A binder for this barstar (barnase inhibitor) domain-containing protein from Catenuloplanes had to cover a largely aliphatic helical surface bordered by charged side chains and proline-containing loops. The chemical problem was to bury the nonpolar part without stranding nearby charges away from water. All structures and binding effects described here were computed estimates and would need experimental confirmation.

Target sequence: MTHVRPFLEVVVLDAVAASLRARGQRVVRLDASGWTEDGDFHREIAAALDFPDHYGGTLDALTDCLNDLVRQERAKDGLAVAFVGYDGFAEARPATARAALEIIGEWCAAAARHGQHLSCLVQPPIDAPA

Starting antibody Fv: VH: QVQLVQSGAEVKKPGESVKVSCKASGYTFTSDPIHWVRQAPGQGLEWMGWIVPEYDFTQYNEKFKGRVTITADKSTSTAYMELSSLRSEDTAVYYCARNDGNRYYWGQGTTVTVSS VL: DIQMTQSPSSLSASVGDRVTITCKASQNINSNLAWYQQKPGKAPKLLISSRFTLASGVPSRFSGSGSGTDFTLTISSLQPEDFATYFCQQSYQIPLTFGQGTKVEIK

In silico complex, binder last:
Amino acid sequence: MTHVRPFLEVVVLDAVAASLRARGQRVVRLDASGWTEDGDFHREIAAALDFPDHYGGTLDALTDCLNDLVRQERAKDGLAVAFVGYDGFAEARPATARAALEIIGEWCAAAARHGQHLSCLVQPPIDAPA
Amino acid sequence: QVQLVQSGAEVKKPGESVKVSCKASGYTFTSDPIHWVRQAPGQGLEWMGWIVPEYDFTQYNEKFKGRVTITADKSTSTAYMELSSLRSEDTAVYYCARNDGNRYYWGQGTTVTVSS
Amino acid sequence: DIQMTQSPSSLSASVGDRVTITCKASQNINSNLAWYQQKPGKAPKLLISSRFTLASGVPSRFSGSGSGTDFTLTISSLQPEDFATYFCQQSYQIPLTFGQGTKVEIK
Repeated sequence: MTHVRPFLEVVVLDAVAASLRARGQRVVRLDASGWTEDGDFHREIAAALDFPDHYGGTLDALTDCLNDLVRQERAKDGLAVAFVGYDGFAEARPATARAALEIIGEWCAAAARHGQHLSCLVQPPIDAPA
Repeated sequence: QVQLVQSGAEVKKPGESVKVSCKASGYTFTSDPIHWVRQAPGQGLEWMGWIVPEYDFTQYNEKFKGRVTITADKSTSTAYMELSSLRSEDTAVYYCARNDGNRYYWGQGTTVTVSS
Repeated sequence: DIQMTQSPSSLSASVGDRVTITCKASQNINSNLAWYQQKPGKAPKLLISSRFTLASGVPSRFSGSGSGTDFTLTISSLQPEDFATYFCQQSYQIPLTFGQGTKVEIK
């Protein structure tokens, strides 16, 4: 996945997050270890990124809200979204978990073209499903 | 192939400093931490600290009370660990290690002997 | 700091034996634990990374299990090359801390 950085170790992800914060970036850290349904992901990311109350909880809605963040320049000082413990969610909801990271990775790439620094960190890696 | 090659063994006196190098090859020097870990004779492993080379960002084990300084030179893909005010209990093998998010790679170790 | 306590400190075993080594963390580390093998005069070698992931090139006779504070390294059928010292290490928070080690010796 382009622009999604995987980490085996949570402590390594947290070190990178700390260095991003030291450079003035905002880091949003989401603990995915209890996520078993698509709704868990959508609620948590909507709250963390302050999506509108009418957020529909779909991947299309996610894409729209992320694009709005870029248009509103809400990441001009840098923003990182970090998912820890993502493997349980990826096992329970493999299609949503993969598509969400792909959407966020494309969002990071699009933001870079507009001079905004966005990154996505994920622990552990979610490689191809069996 | 990723390799971490460390500088050679050192013999020091108490109160002196030592600077150990760790040259990386076989990969692009990146944002992944480079760790420093030591092992006293017949004892377990002790984490000293790390550096994220891209950001020149360090974190240290407070146990060393500011005696350790970790640096990196991106142009030579080399990390350094300097330990000051050496004591006899600092006699150990010092390892650098790198976690690239998928694997751990260890240097061969550098023996530092602090003799009175 | 998170303390890591291994049991036993040493054990004697024969080739073919099933060997278990335990590691206890002083707090919940959410399965962020690694296992290393070390032979005399050599750097440690990673066996099992966080969430019980077998490291590249490590034989399948090695496995990790556990949760919360209690973790186990299992060698299902001990081989001659497995006589070594084994360490657990938590990767949950800094400072990174190691167990004191378990020496596996030939009976």

Residues were numbered sequentially along each chain, rather than by an antibody convention. Binder residues are marked VH or VL, and each variant was made from the template, the best design up to that point.

## VH F57V + VL T53R

VH F57, in CDR-H2, lay against target A18, S19 and A22, whereas VL T53, in CDR-L2, had no persistent contact. Given these edits, the variant was expected to surpass the starting design in binding, and it became the template. The pose shifted, placing V57 on target A15 and V16 and VH V52 on target V16, while R53 found no steady partner. The smaller side chain may have let the loop settle onto the helix, although neither edit was isolated here.

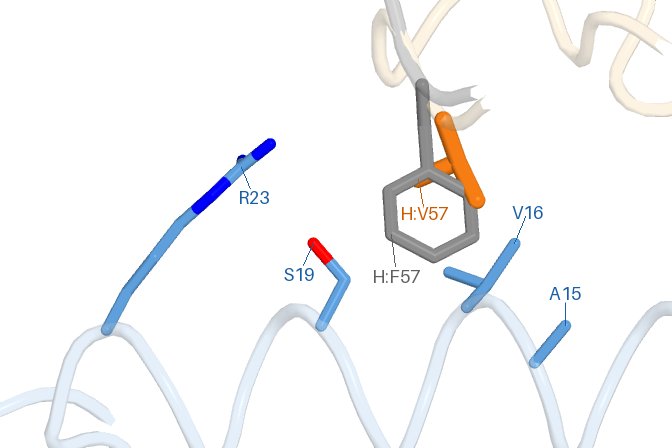
VH F57V near target A15, V16, S19 and R23, with the old binder laid onto the new pose, the old side chain gray, the new one orange and target residues blue. Only one of the repeated predictions is pictured each time, with dashes for its possible hydrogen bonds; the text follows the consensus of the predictions, so the two can differ.

## VH P33E + V52D

VH P33, in CDR-H1, rested on target V12, and VH V52 on target V16. With both replaced, predicted binding got far worse. In a shifted pose, both acids kept those contacts and formed salt bridges with target R5, while VH S31 lost its hold on target P6 and F7. The bridges probably could not repay the cost of crowding carboxylates onto a nonpolar surface.

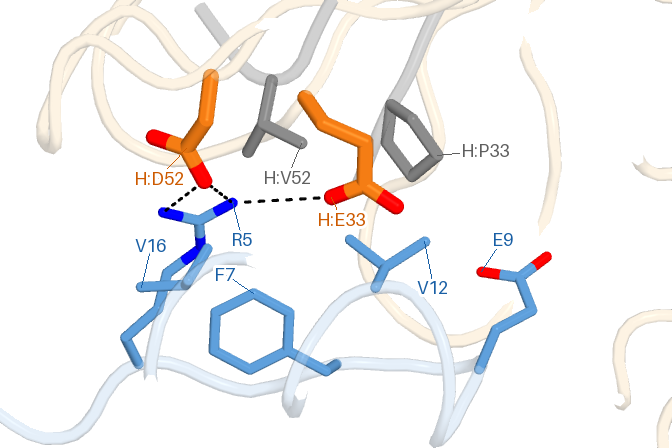
VH P33E + V52D with target R5, F7, E9, V12 and V16.

## VH D32N

VH D32 had formed a salt bridge with target R5 at the start but had no steady partner in the template. The variant's computed binding strength seemed level with the template's, which was retained. N32 hydrogen-bonded to the backbone of target L8, perhaps merely replacing a bond to water.

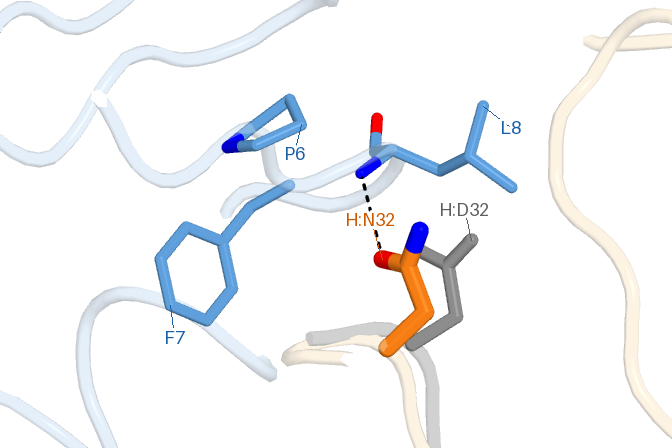
VH D32N with target P6, F7 and L8.

## VH E54D

VH E54, in CDR-H2, leaned on target R5 and formed a salt bridge with it. Carrying E54D, the binder was essentially unchanged in predicted binding, and the edit was not kept. The shorter acid retained the bridge without the packing, suggesting that side-chain length mattered little here.

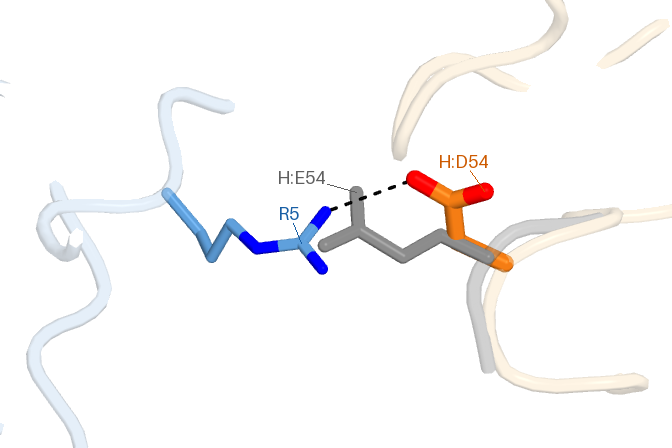
VH E54D with target R5.

## VL R51F + R53Q

VL R51 formed a salt bridge with target D87, while VL R53 had no lasting contact. Given these edits, the variant was expected to roughly equal the template, which stayed. Neither new residue engaged the target, but VH F29 reached target P129, and VH T30 reached target P6 and L8. Either the bridge was worth little or these gains offset it.

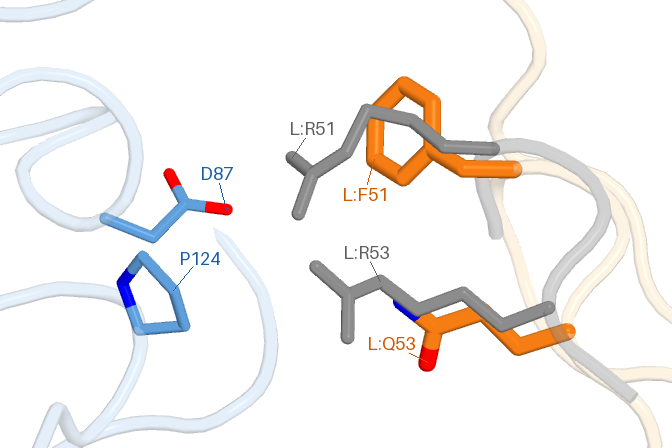
VL R51F + R53Q with target D87 and P124.

## VH Y55Q + VL L96Q

VH Y55 covered target F7 and V16 and made a backbone hydrogen bond with target R23; VL L96, in CDR-L3, had no steady contact. For this pair, modelled binding got much worse. Q96 hydrogen-bonded to target E9, but Q55 only grazed the surface, and VH W50 and V52 lost target V11 and V16, respectively. Exchanging hydrophobic side chains for amides plausibly loosened the nonpolar centre of the interface.

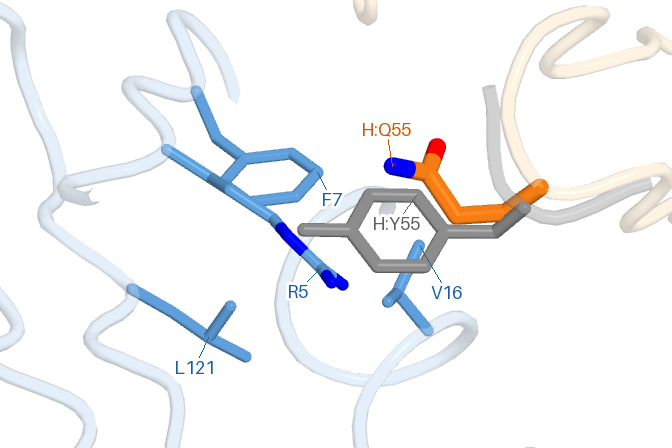
VH Y55Q with target R5, F7, V16 and L121.

## VH V57I + VL R53I

VH V57 sat on target A15 and V16, and VL R53 remained unpaired. Predicted binding strength seemed lower than the template's. I53 made no steady contact, while I57 extended to target S19 and VH V52 moved from target V16 to V12. The extra methyl group may have displaced the loop, though the lost arginine could also have contributed.

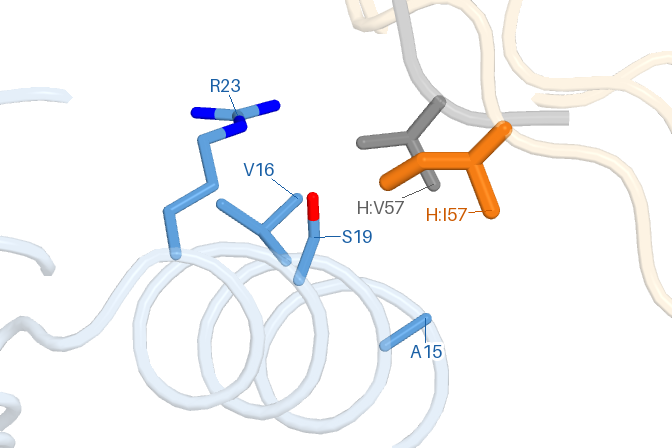
VH V57I with target A15, V16, S19 and R23.

## VH S31G + Y55V

VH S31 hydrogen-bonded to the backbone of target P6 and touched target F7, while VH Y55 contacted target F7, V16 and R23. Carrying these edits, the binder was impaired in computed binding. G31 scarcely reached the target, and V55 kept only target V16. Both truncations released target F7, so reduced coverage was a likely cause.

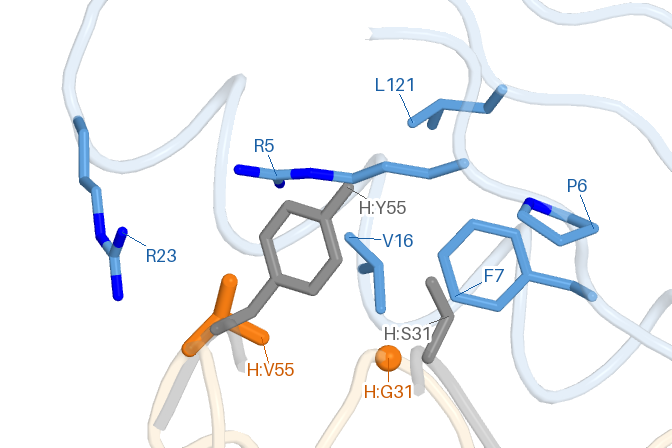
VH S31G + Y55V with target R5, P6, F7, V16, R23 and L121.

## VL S91T + Y92M

In CDR-L3, VL S91 hydrogen-bonded to target E9, and VL Y92 brushed target V11. The variant was expected to match the template and was not adopted. T91 preserved the bond and added some packing against the glutamate, while M92 stayed peripheral. Either small hydroxyl residue apparently suited this carboxylate.

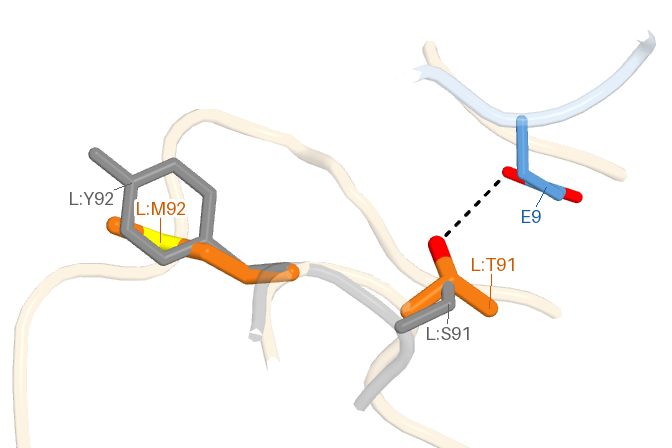
VL S91T + Y92M with target E9.

## VH P33E

VH P33, which lay on target V12, was now changed alone. Predicted binding got better, and this variant became the template. E33 still touched target V12 and formed no salt bridge, but the pose shifted: VH S31 met target R5, and backbone hydrogen bonds joined VH D32 to target R5 and VH Y55 to target S19. Removing the proline ring may have let CDR-H1 reseat. The earlier loss with P33E + V52D therefore pointed to the aspartate, alone or beside a second acid.

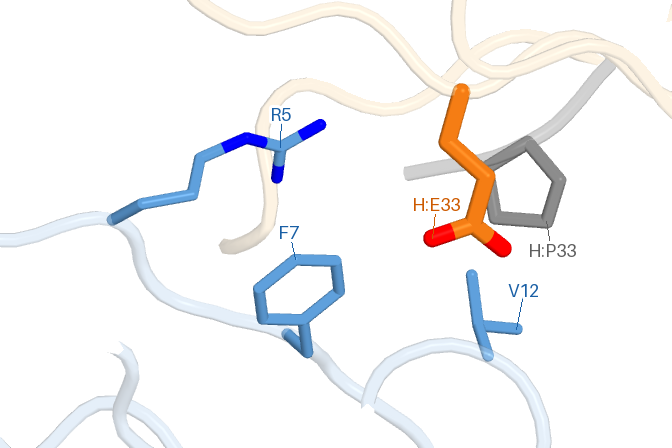
VH P33E with target R5, F7 and V12.

## VH Y104R + VL Y92F

VH Y104, in CDR-H3, rested against target L8, and VL Y92 skimmed target V11. The variant's modelled binding strength seemed lower than that of the new template. F92 remained marginal, while R104 kept target L8 and gained a salt bridge to target E9. However, VH N102 lost target P125, and VH Y55 lost its bond to target S19. An aromatic ring may have supported this region better than an ion pair.

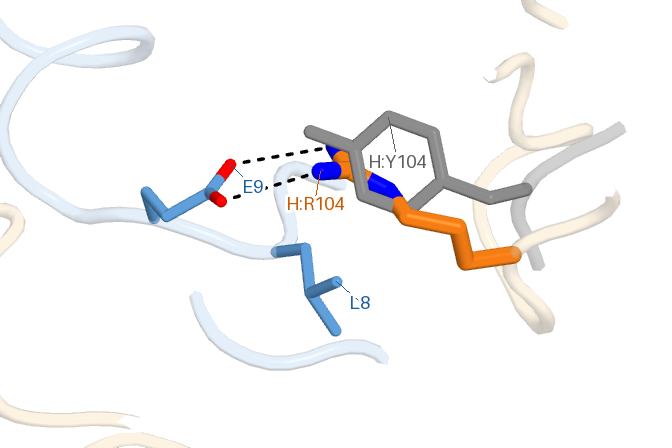
VH Y104R with target L8 and E9.

## VL Q93L

VL Q93 made only glancing contact with target V11. Carrying Q93L, the binder was about unchanged in predicted binding, so the template stood. L93 found no steady partner, presumably lying too far out to bury its nonpolar surface. The bond between VH Y55 and target S19 disappeared without evident cost.

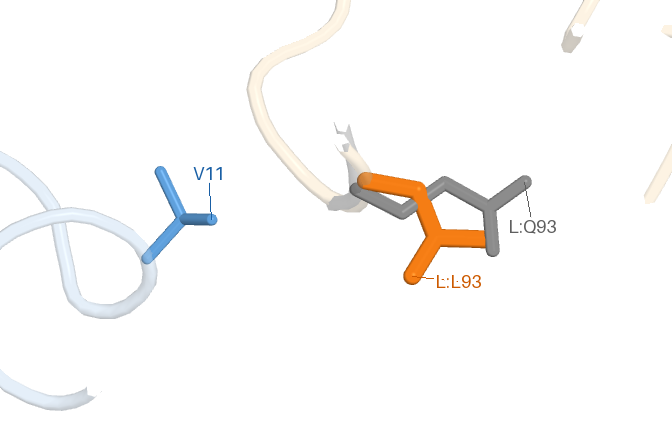
VL Q93L with target V11.

## VH Y55V + VL R53L

In this template, VH Y55 lay across target V16 and L20, with backbone hydrogen bonds to target S19 and R23. VL R53 now touched target P124 and formed a salt bridge with target D87. Given these edits, the variant was expected to fall far short of the template. V55 reached only target V16 and S19, L53 lost contact, and VH V57 left the helix. The loss probably reflected weakening at both sites, although their shares could not be separated.

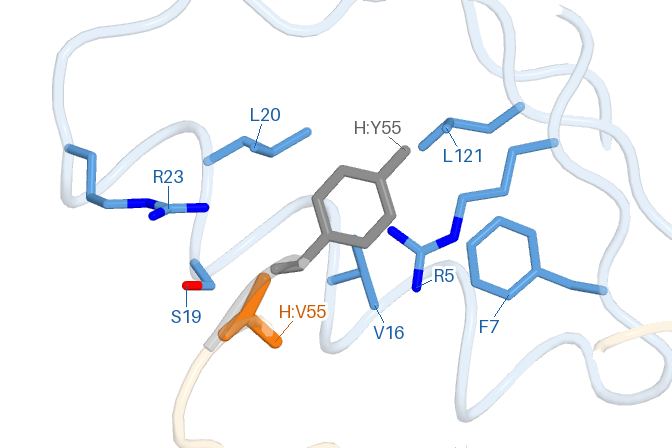
VH Y55V with target R5, F7, V16, S19, L20, R23 and L121.

## VH V57F

VH V57, seated on target A15 and V16, was returned to phenylalanine. With this edit alone, computed binding got worse. F57 kept both contacts and added target S19, as isoleucine had, while VH Y55 lost its bond to that serine. Despite new contacts from VH E54 and D56, the larger residue seemed to fit less well, supporting a preference for valine.

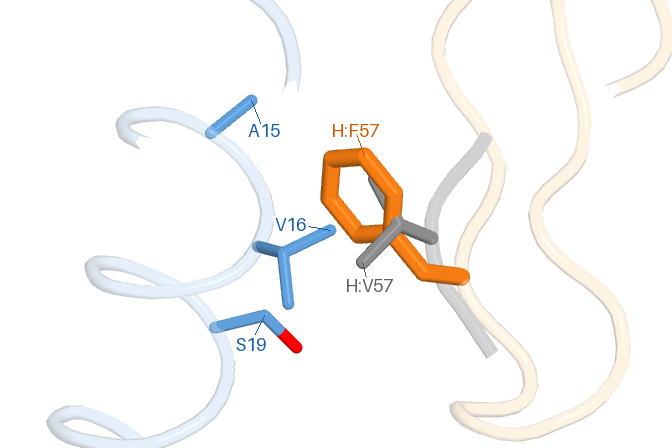
VH V57F with target A15, V16 and S19.

## VH G101R + N102D

In CDR-H3, VH G101 lay loosely beside target R5 to L8 and P125, while VH N102 contacted target P125 and P129. Predicted binding strength seemed far below the template's. R101 reached target P125, but D102 left both prolines, and VH S31 and D32 lost their contacts with target R5. Bulk in place of glycine may have disturbed the fit, and the new acid may have been repelled by nearby target D127.

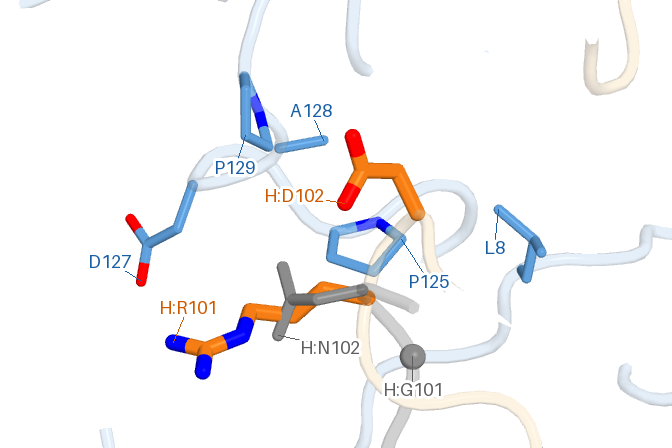
VH G101R + N102D near target L8, P125, D127, A128 and P129, with the old binder laid onto the new pose.

## What the predictions favored

The best design carried VH P33E + VH F57V + VL T53R. It was predicted to bind far better than the starting Fv, with a confidently modelled interface.

Final sequence: VH: QVQLVQSGAEVKKPGESVKVSCKASGYTFTSDEIHWVRQAPGQGLEWMGWIVPEYDVTQYNEKFKGRVTITADKSTSTAYMELSSLRSEDTAVYYCARNDGNRYYWGQGTTVTVSS VL: DIQMTQSPSSLSASVGDRVTITCKASQNINSNLAWYQQKPGKAPKLLISSRFRLASGVPSRFSGSGSGTDFTLTISSLQPEDFATYFCQQSYQIPLTFGQGTKVEIK

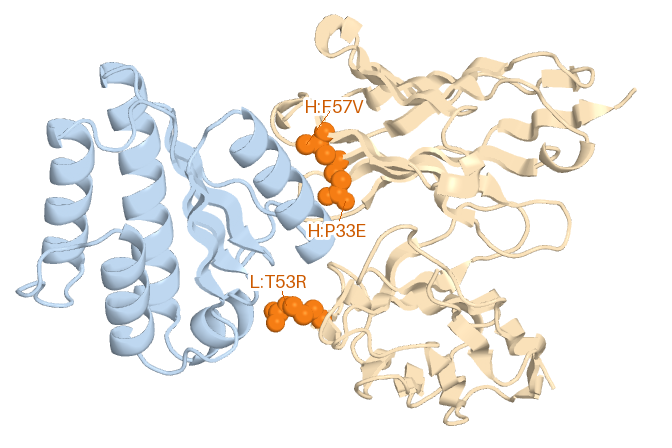
The final complex, with the target pale blue, the binder pale orange and side chains differing from the start as orange spheres.

The predictions favored hydrophobic cover over target V11, V12, A15, V16 and L20, supplied by VH W50, V52, Y55 and V57. VH 57 suited a compact valine, and every variant lacking tyrosine at VH 55 fared worse, though each carried a second edit. Glutamate was preferred to proline at VH 33, apparently through its effect on the pose. Target L8, P125 and P129 were best served by retaining VH G101, N102 and Y104.

At the polar rim, the models accepted either acid at VH 54 for target R5 and either serine or threonine at VL 91 for target E9. Arginines at VL 51 and 53 faced target D87, although their individual worth remained uncertain. The changes to avoid were an acid at VH 52 beside VH E33, extra bulk at VH 57, loss of the ring at VH 55 and the charged replacements tried in CDR-H3. A new salt bridge did not by itself improve predicted binding when the surrounding fit was disturbed.